# Designing a minibinder for UDP-N-acetylbacillosamine N-acetyltransferase

Our target was UDP-N-acetylbacillosamine N-acetyltransferase from Bacillus subtilis.

Target sequence: MKNVAIVGDGGHGKVIRELINARSDTRLAAVLDDKFKTFEGGKEWYTGPPKAVTELRRLIPDVLFLIAVGNNSVRKQLAERLGLGKDDFITLIHPSAIVSKSAVIGEGTVIMAGAIIQADARIGAHCIINTGAVAEHDNQISDYVHLSPRATLSGAVSVQEGAHVGTGASVIPQIIIGAWSIVGAGSAVIRSIPDRVTAAGAPARIISSIQTSNKG

Starting binder: SKERIEAIKKYNDEEFKKALPELEKKYKAGEISNEEYSDLLIVVANEAESDEVMYAAVKLLNAADKAQ

Folding the sequences together gives this model.
């Protein structure tokens, strides 16, 4: 039995709590979110702000964490801010997902219900492979990627760090989706997408840049 | 402008390669707005036949100063 704490109490967090309950080997131990001001024990699990990670680990030394936040950049910031190592994060796979034994999946990644991960796919850390999404053979998916529900990647597709492939989007073989780019829902991607753009449509076309800013 | 956008859509990749530095020069000289520059670069990126030209246009797009 693995004790799991999630960081995030929004809509994505609800789905992840249901995933935890669907597995026979995991139990929800805590929900951490900025909405909670103090670390408190409840009837079934603890609640508290994200900084309560330290106190939670004292109470439950074997607790594992998953960041249950849908936004890729926010999820990355949390992963970097929590003071946790890679072995402190759990990889969660819904029992209904089909995952090839040759696939490799990084820490903190969730594979939702009905997702299909095929032969030799490599999926990085802190990814969201959402409901019914498909990562075909030899896909290379970097850290902090979100494949939205029913997003479908054909063989040998590469998705760079932080990219978001929208609901129901389809990507033909050998395409590269650039870092921190967004593919709009329902898009048909037939050409590689550069970094930091939004692309949408069938066929997908670049519609805007996505600005990066450094915090002072 | 609309006229510039329609004209540049007819370019081939060699014409795009020559146009990109000229667009950047005009933008830095204040002869075209950030909005028009960005729109033209998006057209180049979408109409480019080669990935080389597409990536070049997006590099300029990302470098464009949109800070307040």
């Amino acid at each position: 039995m693995k004790n799991v704490a999630i960081v995030g109490d929004g809509g994505h967090g609800k789905v992840i709590r249901e995933l935890i309950n669907a597995r026979s080997d995991t139990r929800l131990a805590a929900v951490l979110d900025d909405k909670f001001k103090t670390f408190e024990g409840g009837k079934e699990w603890y609640t508290g702000p994200p900084k309560a990670v330290t106190e939670l680990r004292r109470l439950i030394p074997d607790v594992l964490f998953l960041i249950a936040v849908g936004n890729n950049s926010v999820r990355k910031q949390l992963a970097e801010r929590l003071g946790l190592g890679k072995d402190d994060f759990i990889t969660l796979i819904h029992p209904s997902a089909i995952v090839s034994k040759s696939a490799v999946i990084g820490e903190g990644t969730v594979i939702m219900a009905g997702a299909i991960i095929q032969a030799d796919a490599r999926i990085g850390a802190h990814c969201i492979i959402n409901t019914g999404a498909v990562a075909e053979h030899d896909n290379q998916i970097s850290d902090y990627v979100h494949l939205s529900p029913r997003a479908t990647l054909s063989g040998a597709v590469s998705v760079q760090e932080g990219a978001h492939v929208g609901t129901g989007a389809s990507v033909i073989p050998q395409i590269i989706i650039g870092a921190w780019s967004i593919v709009g829902a329902g898009s048909a991607v037939i050409r590689s997408i550069p970094d930091r753009v939004t692309a949408a449509g069938a066929p997908a076309r670049i519609i805007s840049s996505i600005q990066t800013s450094n915090k002072g | 402008s609309k006229e510039r956008i329609e004209a540049i859509k007819k370019y081939n990749d060699e014409e795009f390669k020559k146009a990109l530095p000229e667009l950047e020069k005009k933008y830095k000289a204040g002869e075209i707005s950030n909005e028009e520059y960005s729109d033209l670069l998006i057209v180049v990126a979408n109409e480019a036949e080669s990935d080389e030209v597409m990536y070049a246009a997006v590099k300029l797009l990302n470098a464009a100063d949109k800070a307040q």

Every structure here, and every verdict on binding, was computed rather than measured.

## Around the target's Arg191 and Asp195

Let's begin with p.Glu49Lys, in a binder loop, where the glutamate only grazed the target's Arg191. Against the starting design, the prediction came back better, and the change was carried forward. The lysine also just grazed Arg191, so local contacts didn't explain the gain. Farther away, though, the binder's Asn62 acquired a hydrogen bond to the backbone of the target's Asp195.

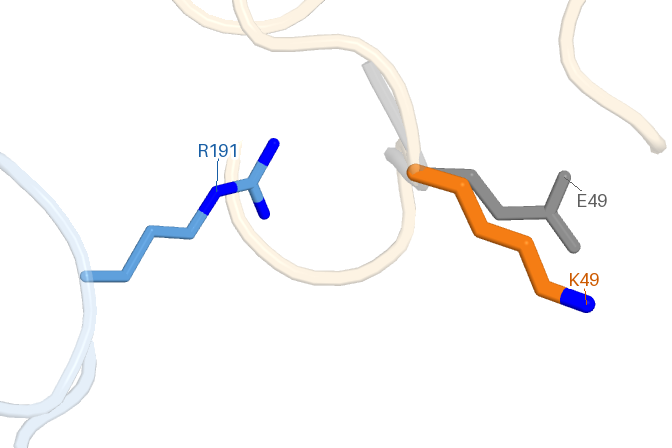
Here is p.Glu49Lys, with the old side chain in gray, the new one in orange and the target's Arg191 in blue. Throughout, dashed lines are the polar contacts of just the one model drawn; a bond that most other predictions lack is treated as absent in the text.

Next came p.Ala45Phe + p.Asn46Phe + p.Asp51Gln + p.Met54Ile. Ala45 had brushed the target's Arg191 and Ile206, while Asn46 lay against Arg205 and Ile206, hydrogen-bonding to the latter's backbone. Asp51 had formed a salt bridge with Arg191, and Met54 rested on Arg191 and Pro194. With these changes, the binder likely ranked far below the best design so far. It couldn't be placed reliably. Losing those polar bonds may have hurt, but no single change could be blamed.

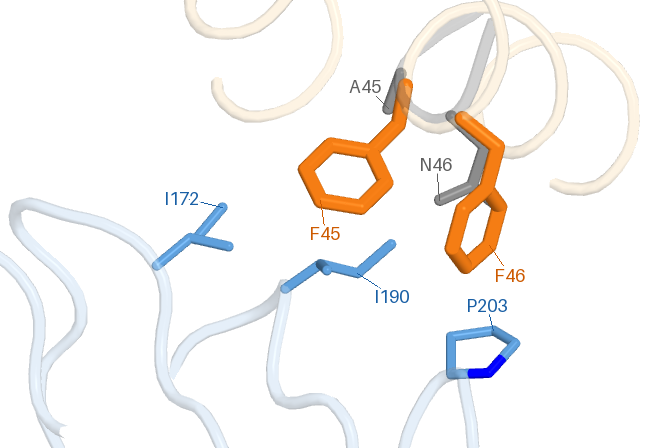
With the old binder laid onto the new pose, p.Ala45Phe + p.Asn46Phe appears with the target's Ile172, Ile190 and Pro203.

In helix 4, p.Asn62His replaced the asparagine that bonded to the backbone of the target's Asp195. The model suggested that this left affinity far lower than before. No trustworthy arrangement emerged; perhaps this version of the binder couldn't accommodate the larger ring.

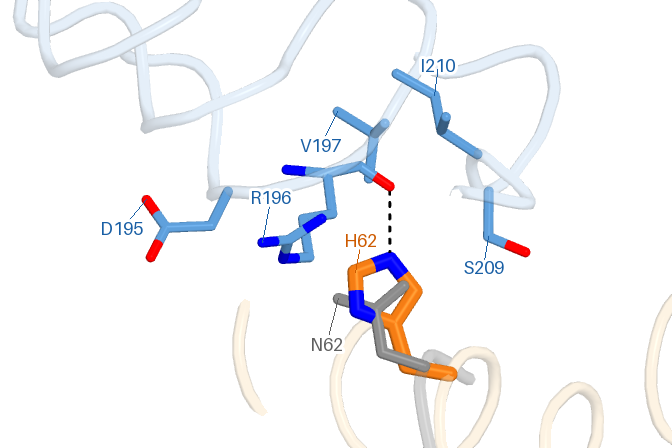
Here is p.Asn62His with the target's Asp195, Arg196, Val197 and Ser209.

Then we had p.Lys49Glu + p.Asp51Trp + p.Leu61Val + p.Asp65Val. Lys49 had skimmed the target's Arg191 and Asp51 had paired with its charge, while Leu61 leaned on the target's Ser209 and Asp65 hydrogen-bonded to it. This candidate's binding was predicted to be far weaker than that of the best design so far. Its position was uncertain. Neither tryptophan nor valine can stand in for a carboxylate, which plausibly contributed.

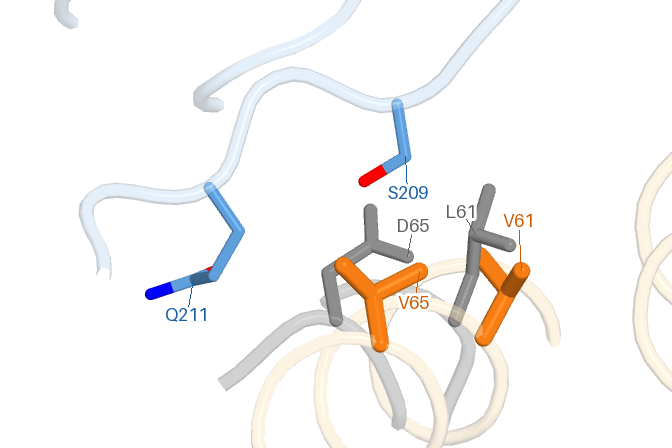
This view shows p.Leu61Val + p.Asp65Val with the target's Ser209 and Gln211.

## The target's Pro194 and Ile206

Consider p.Tyr27Phe + p.Asp39Lys + p.Met54Gln + p.Tyr55Lys. Tyr27 and Asp39 had made no lasting contact with the target; Met54 and Tyr55 both covered its Pro194, and Met54 also its Arg191. Compared with the best design so far, the computed verdict was far worse. There was no dependable complex to inspect, but polar replacements may have been poor partners for proline's nonpolar ring.

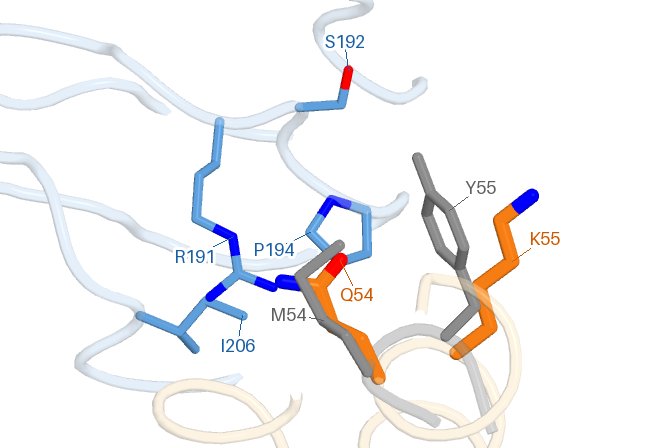
We see p.Met54Gln + p.Tyr55Lys with the target's Arg191, Ser192, Pro194 and Ile206.

What about p.Met54Gln alone, replacing the methionine that lay across the target's Arg191 and Pro194? With this change, the binder likely ranked below the best design so far. Glutamine touched the same residues, and the binder's Asp65 and Gln68 gained hydrogen bonds to the target's Lys215. But the binder's Tyr55 left Pro194, and its Asn62 lost the backbone bond. Similar reach apparently couldn't replace methionine's hydrophobic character.

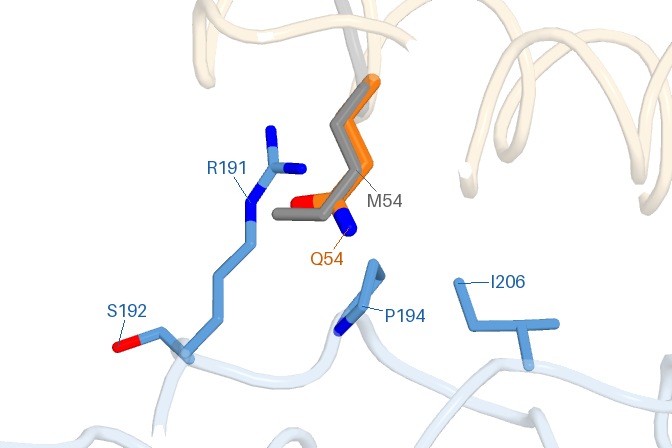
Here is p.Met54Gln with the target's Arg191, Ser192, Pro194 and Ile206.

Over in helix 3, p.Ile42Trp enlarged a residue that had lightly touched the target's strand at Ile206, Ile207 and Ser208. The model suggested that affinity fell a long way. It found no convincing fit, possibly because the indole was too bulky to sit between helix and strand.

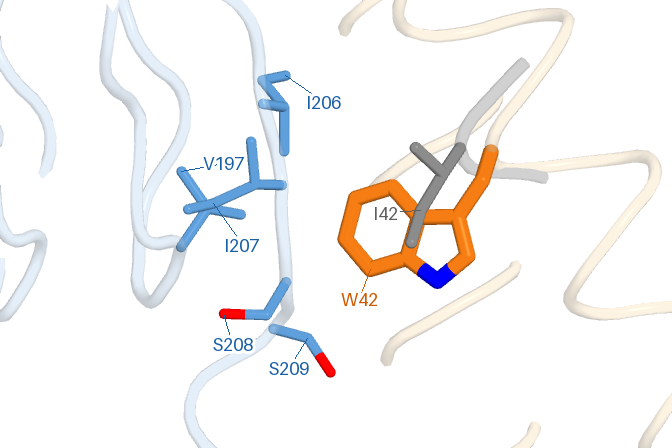
This is p.Ile42Trp with the target's Val197 and Ile206 through Ser209.

## Back to the target's Arg191 and Asp195

With p.Asn62Trp, we returned to the asparagine bonded to the backbone of the target's Asp195. This candidate's modelled binding was much weaker than that of the best design so far. Its placement was too doubtful to read contacts from, though tryptophan's size was a plausible obstacle.

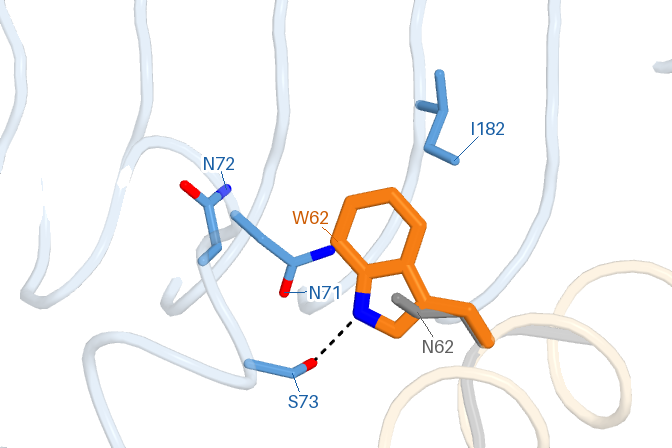
With the old binder overlaid on the new pose, p.Asn62Trp appears with the target's Asn71, Asn72, Ser73 and Ile182.

In the binder's loop, p.Lys49Phe replaced the lysine that skimmed the target's Arg191. Against the best design so far, the prediction was far worse. Phenylalanine hardly met Arg191 either. The binder's Met54 and Gln68 gained contacts with the target's Ile206 and Lys215, respectively, but its Asn62 lost the Asp195 bond. That bond accompanied lysine here, and neither glutamate nor phenylalanine, so this position may have influenced how helix 4 sat.

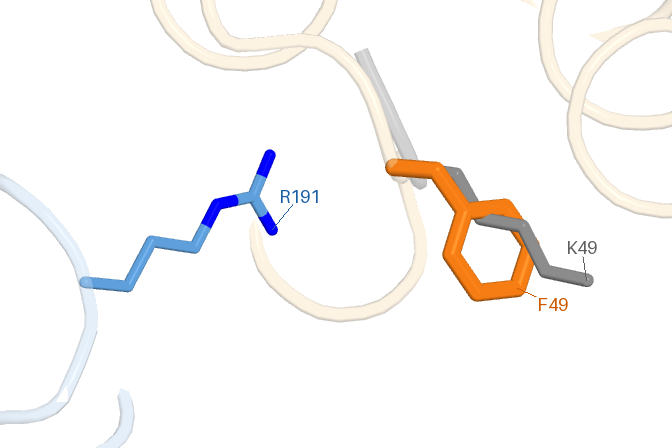
Here is p.Lys49Phe beside the target's Arg191.

Now take p.Val43Ala + p.Val44Ile + p.Glu52Lys + p.Asn62His. Of the old residues, only Asn62 had steadily touched the target, at the Asp195 backbone. With these changes, the binder likely ranked above the best design so far, and all four were kept. His62 hydrogen-bonded to the backbone of the target's Asp195 and Arg196 and lay against Arg196, while the binder's Ile42 settled onto the target's Ile206.

Remember that histidine alone had fared badly. Its companions still made no steady target contact, so one or more presumably helped indirectly, perhaps by adjusting how the helices packed.

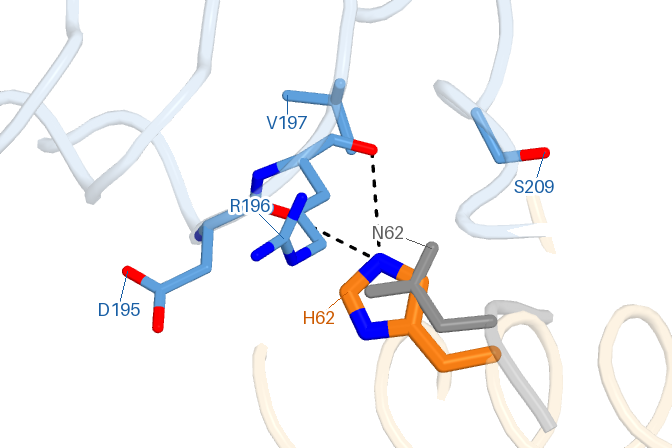
This view shows p.Asn62His with the target's Asp195, Arg196, Val197 and Ser209.

From there, p.His62Lys replaced the ring that engaged the target's Asp195 and Arg196. The model suggested that affinity stayed about where it was, so histidine remained. Lysine kept the Asp195 bond and the packing against Arg196, but not the Arg196 bond. Contact with the target's Ile206 passed from the binder's Ile42 to Met54. A long chain ending in a hydrogen-bond donor apparently did much of histidine's job.

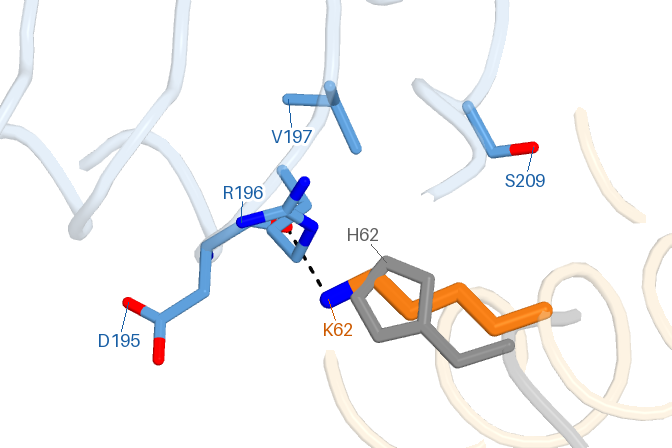
We see p.His62Lys with the target's Asp195, Arg196, Val197 and Ser209.

The reversal, p.His62Asn, gave up that same ring at the target's Asp195 and Arg196. This candidate's binding was predicted to be weaker than that of the best design so far. Asparagine scarcely reached Asp195, Arg196 or Ser209, although the binder gained contacts with the target's Val197, Gln211 and Asn214. This isolated a contribution from histidine in the new background, probably through its reach and packing surface.

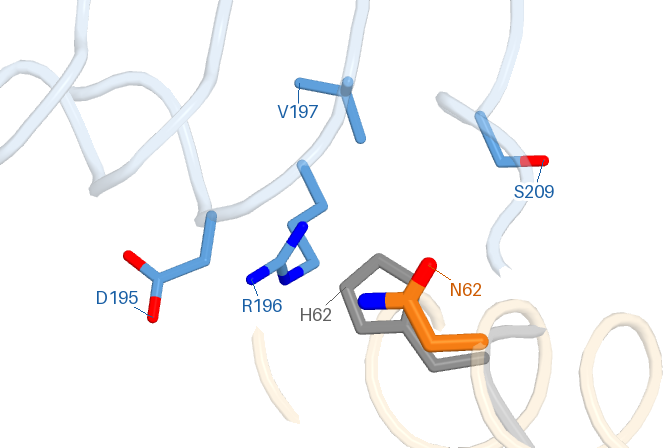
Here is p.His62Asn with the target's Asp195, Arg196, Val197 and Ser209.

## The binder's loop and the start of helix 4

Next, p.Asp51Tyr replaced the aspartate salt-bridged to the target's Arg191. Relative to the best design so far, the computed result was far worse. Tyrosine rested on the target's Ser192 instead. Despite new hydrogen bonds elsewhere, the binder's Ser50 and Met54 let go of Arg191, and its Asn46 stopped packing against the target's Ile206. The charge pair had probably organized the contacts around it.

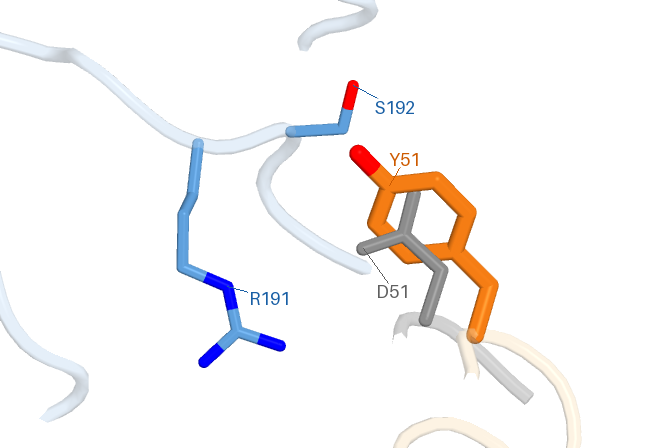
This is p.Asp51Tyr with the target's Arg191 and Ser192.

In p.Ala48Asp + p.Lys49Glu + p.Ser50Asp + p.Asp51Gln, every old residue had met the target's Arg191: Ala48 and Ser50 through backbone hydrogen bonds, Lys49 glancingly, and Asp51 through its salt bridge. With these changes, the binder likely ranked far below the best design so far. No reliable binding mode appeared. Extra negative charge near an arginine sounds attractive, but loop shape and the placement of that charge may have mattered more.

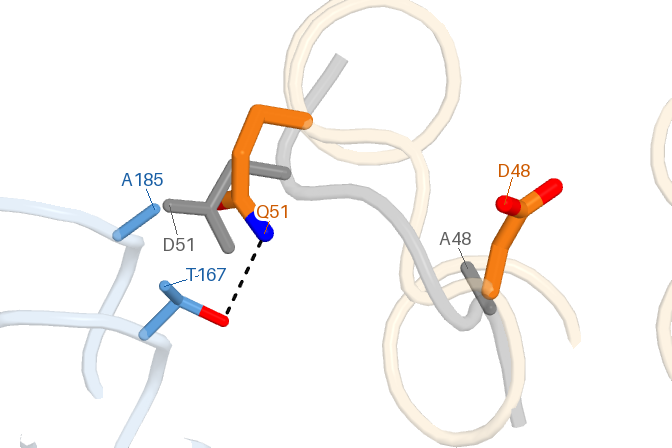
With the old binder laid onto the new pose, p.Ala48Asp + p.Asp51Gln appears with the target's Thr167 and Ala185.

## The target's Arg196, Ser209 and Gln211

Near the end of helix 4, p.Asp65Glu lengthened a side chain that hydrogen-bonded to the target's Ser209 and lay against its Gln211. The model suggested that affinity was essentially unchanged, and aspartate stayed. Glutamate made the same contacts, so the site seemed to tolerate extra length with the carboxylate preserved.

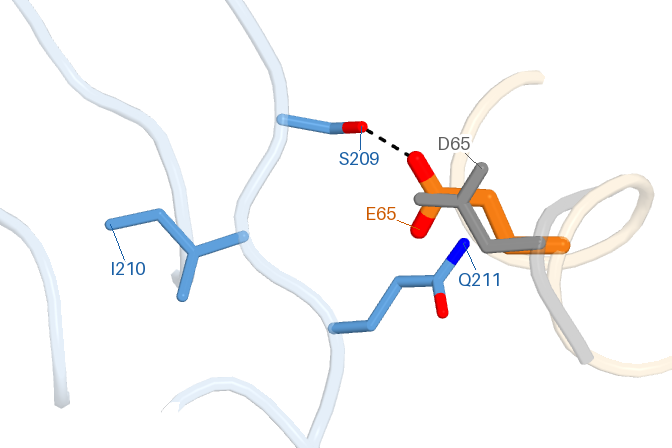
Here is p.Asp65Glu with the target's Ser209, Ile210 and Gln211.

A turn earlier, p.His62Tyr exchanged the histidine bonded to the target's Asp195 and Arg196 for a larger ring. This candidate's binding was expected to be weaker than that of the best design so far. Tyrosine kept the Asp195 bond and Arg196 packing but lost the Arg196 bond, and the binder's Ile42 left the target's Ile206. Lysine had done likewise without penalty, so these losses alone didn't explain it; rigid bulk might have.

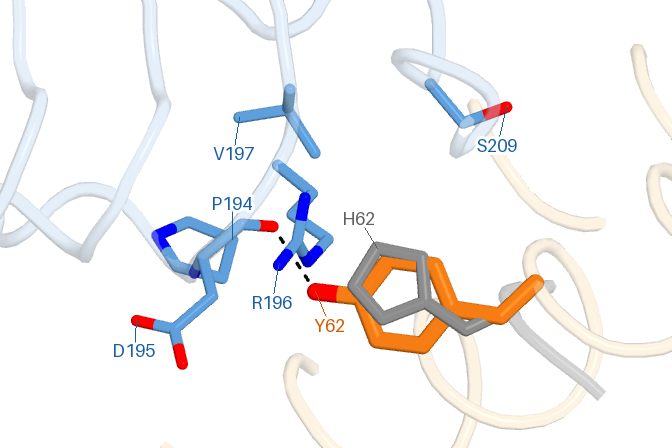
We see p.His62Tyr with the target's Pro194, Asp195, Arg196 and Val197.

Then p.Asp65Ser shortened the residue touching the target's Ser209 and Gln211. Set against the best design so far, the prediction was far worse. Serine hardly reached either partner. Although the binder's Asn46 and Val58 gained contacts, its Ser50, Asp51 and Met54 all lost theirs with the target's Arg191. An acidic side chain here may therefore have helped seat the whole helix.

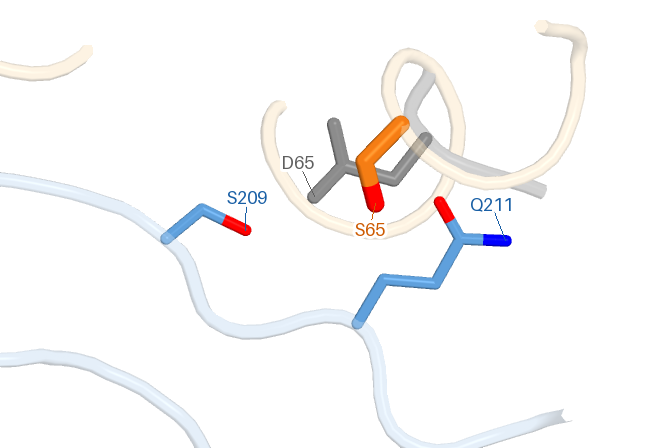
This view shows p.Asp65Ser with the target's Ser209 and Gln211.

In helix 3, p.Asn34Tyr replaced an asparagine with no persistent target contact. With this change, the binder likely ranked above the best design so far, and tyrosine was kept. It hydrogen-bonded to the target's Gln211, presumably spanning a gap that asparagine couldn't.

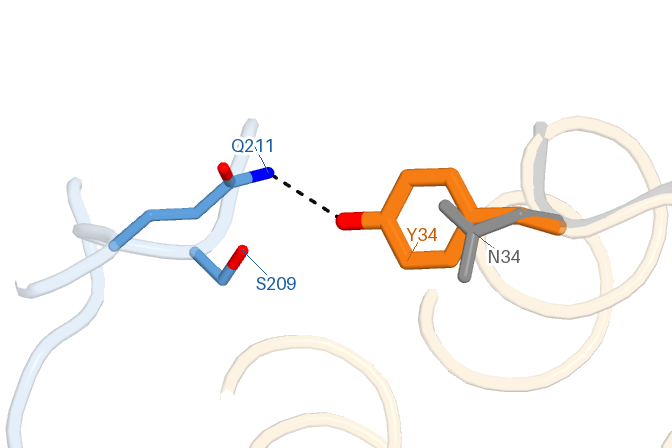
Here is p.Asn34Tyr with the target's Ser209 and Gln211.

## The interface as a whole

The best design overall carried p.Asn34Tyr + p.Val43Ala + p.Val44Ile + p.Glu49Lys + p.Glu52Lys + p.Asn62His. It was predicted to bind far better than the starting design, with moderate confidence in the modelled interface.

Final binder: SKERIEAIKKYNDEEFKKALPELEKKYKAGEISYEEYSDLLIAIANEAKSDKVMYAAVKLLHAADKAQ

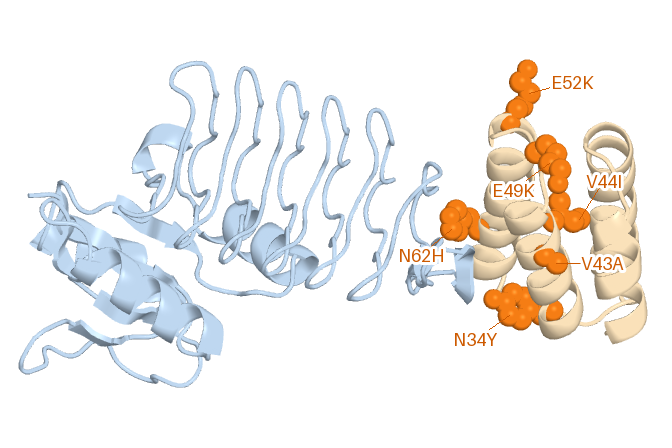
The whole complex shows the target in pale blue, the binder in pale orange and the side chains that differ from the start as orange spheres.

So what did this target want? At its Arg191, the predictions favored a salt bridge from the binder's Asp51 and backbone bonds from Ala48 and Ser50, with lysine between them. Over its Pro194, they favored hydrophobic cover from the binder's Met54, Tyr55 and Val58. Its strand at Arg205 and Ile206 was met by the binder's nonpolar Ile42, hydrogen-bonding Asn46 and acidic Glu47, though Glu47 was never varied.

At the target's Asp195 and Arg196, the predictions favored a donor that could also pack, histidine or lysine at binder position 62, in the background of Ala43, Ile44 and Lys52. At the target's Ser209 and Gln211, they favored aspartate or glutamate at binder position 65, alongside Leu61 and the long, hydrogen-bonding Tyr34.

They argued against tryptophan at binder positions 42 and 62, tyrosine at 51 and 62, phenylalanine at 49, glutamine at 54 and serine at 65. Every candidate that gave up Asp51 was predicted to fare far worse.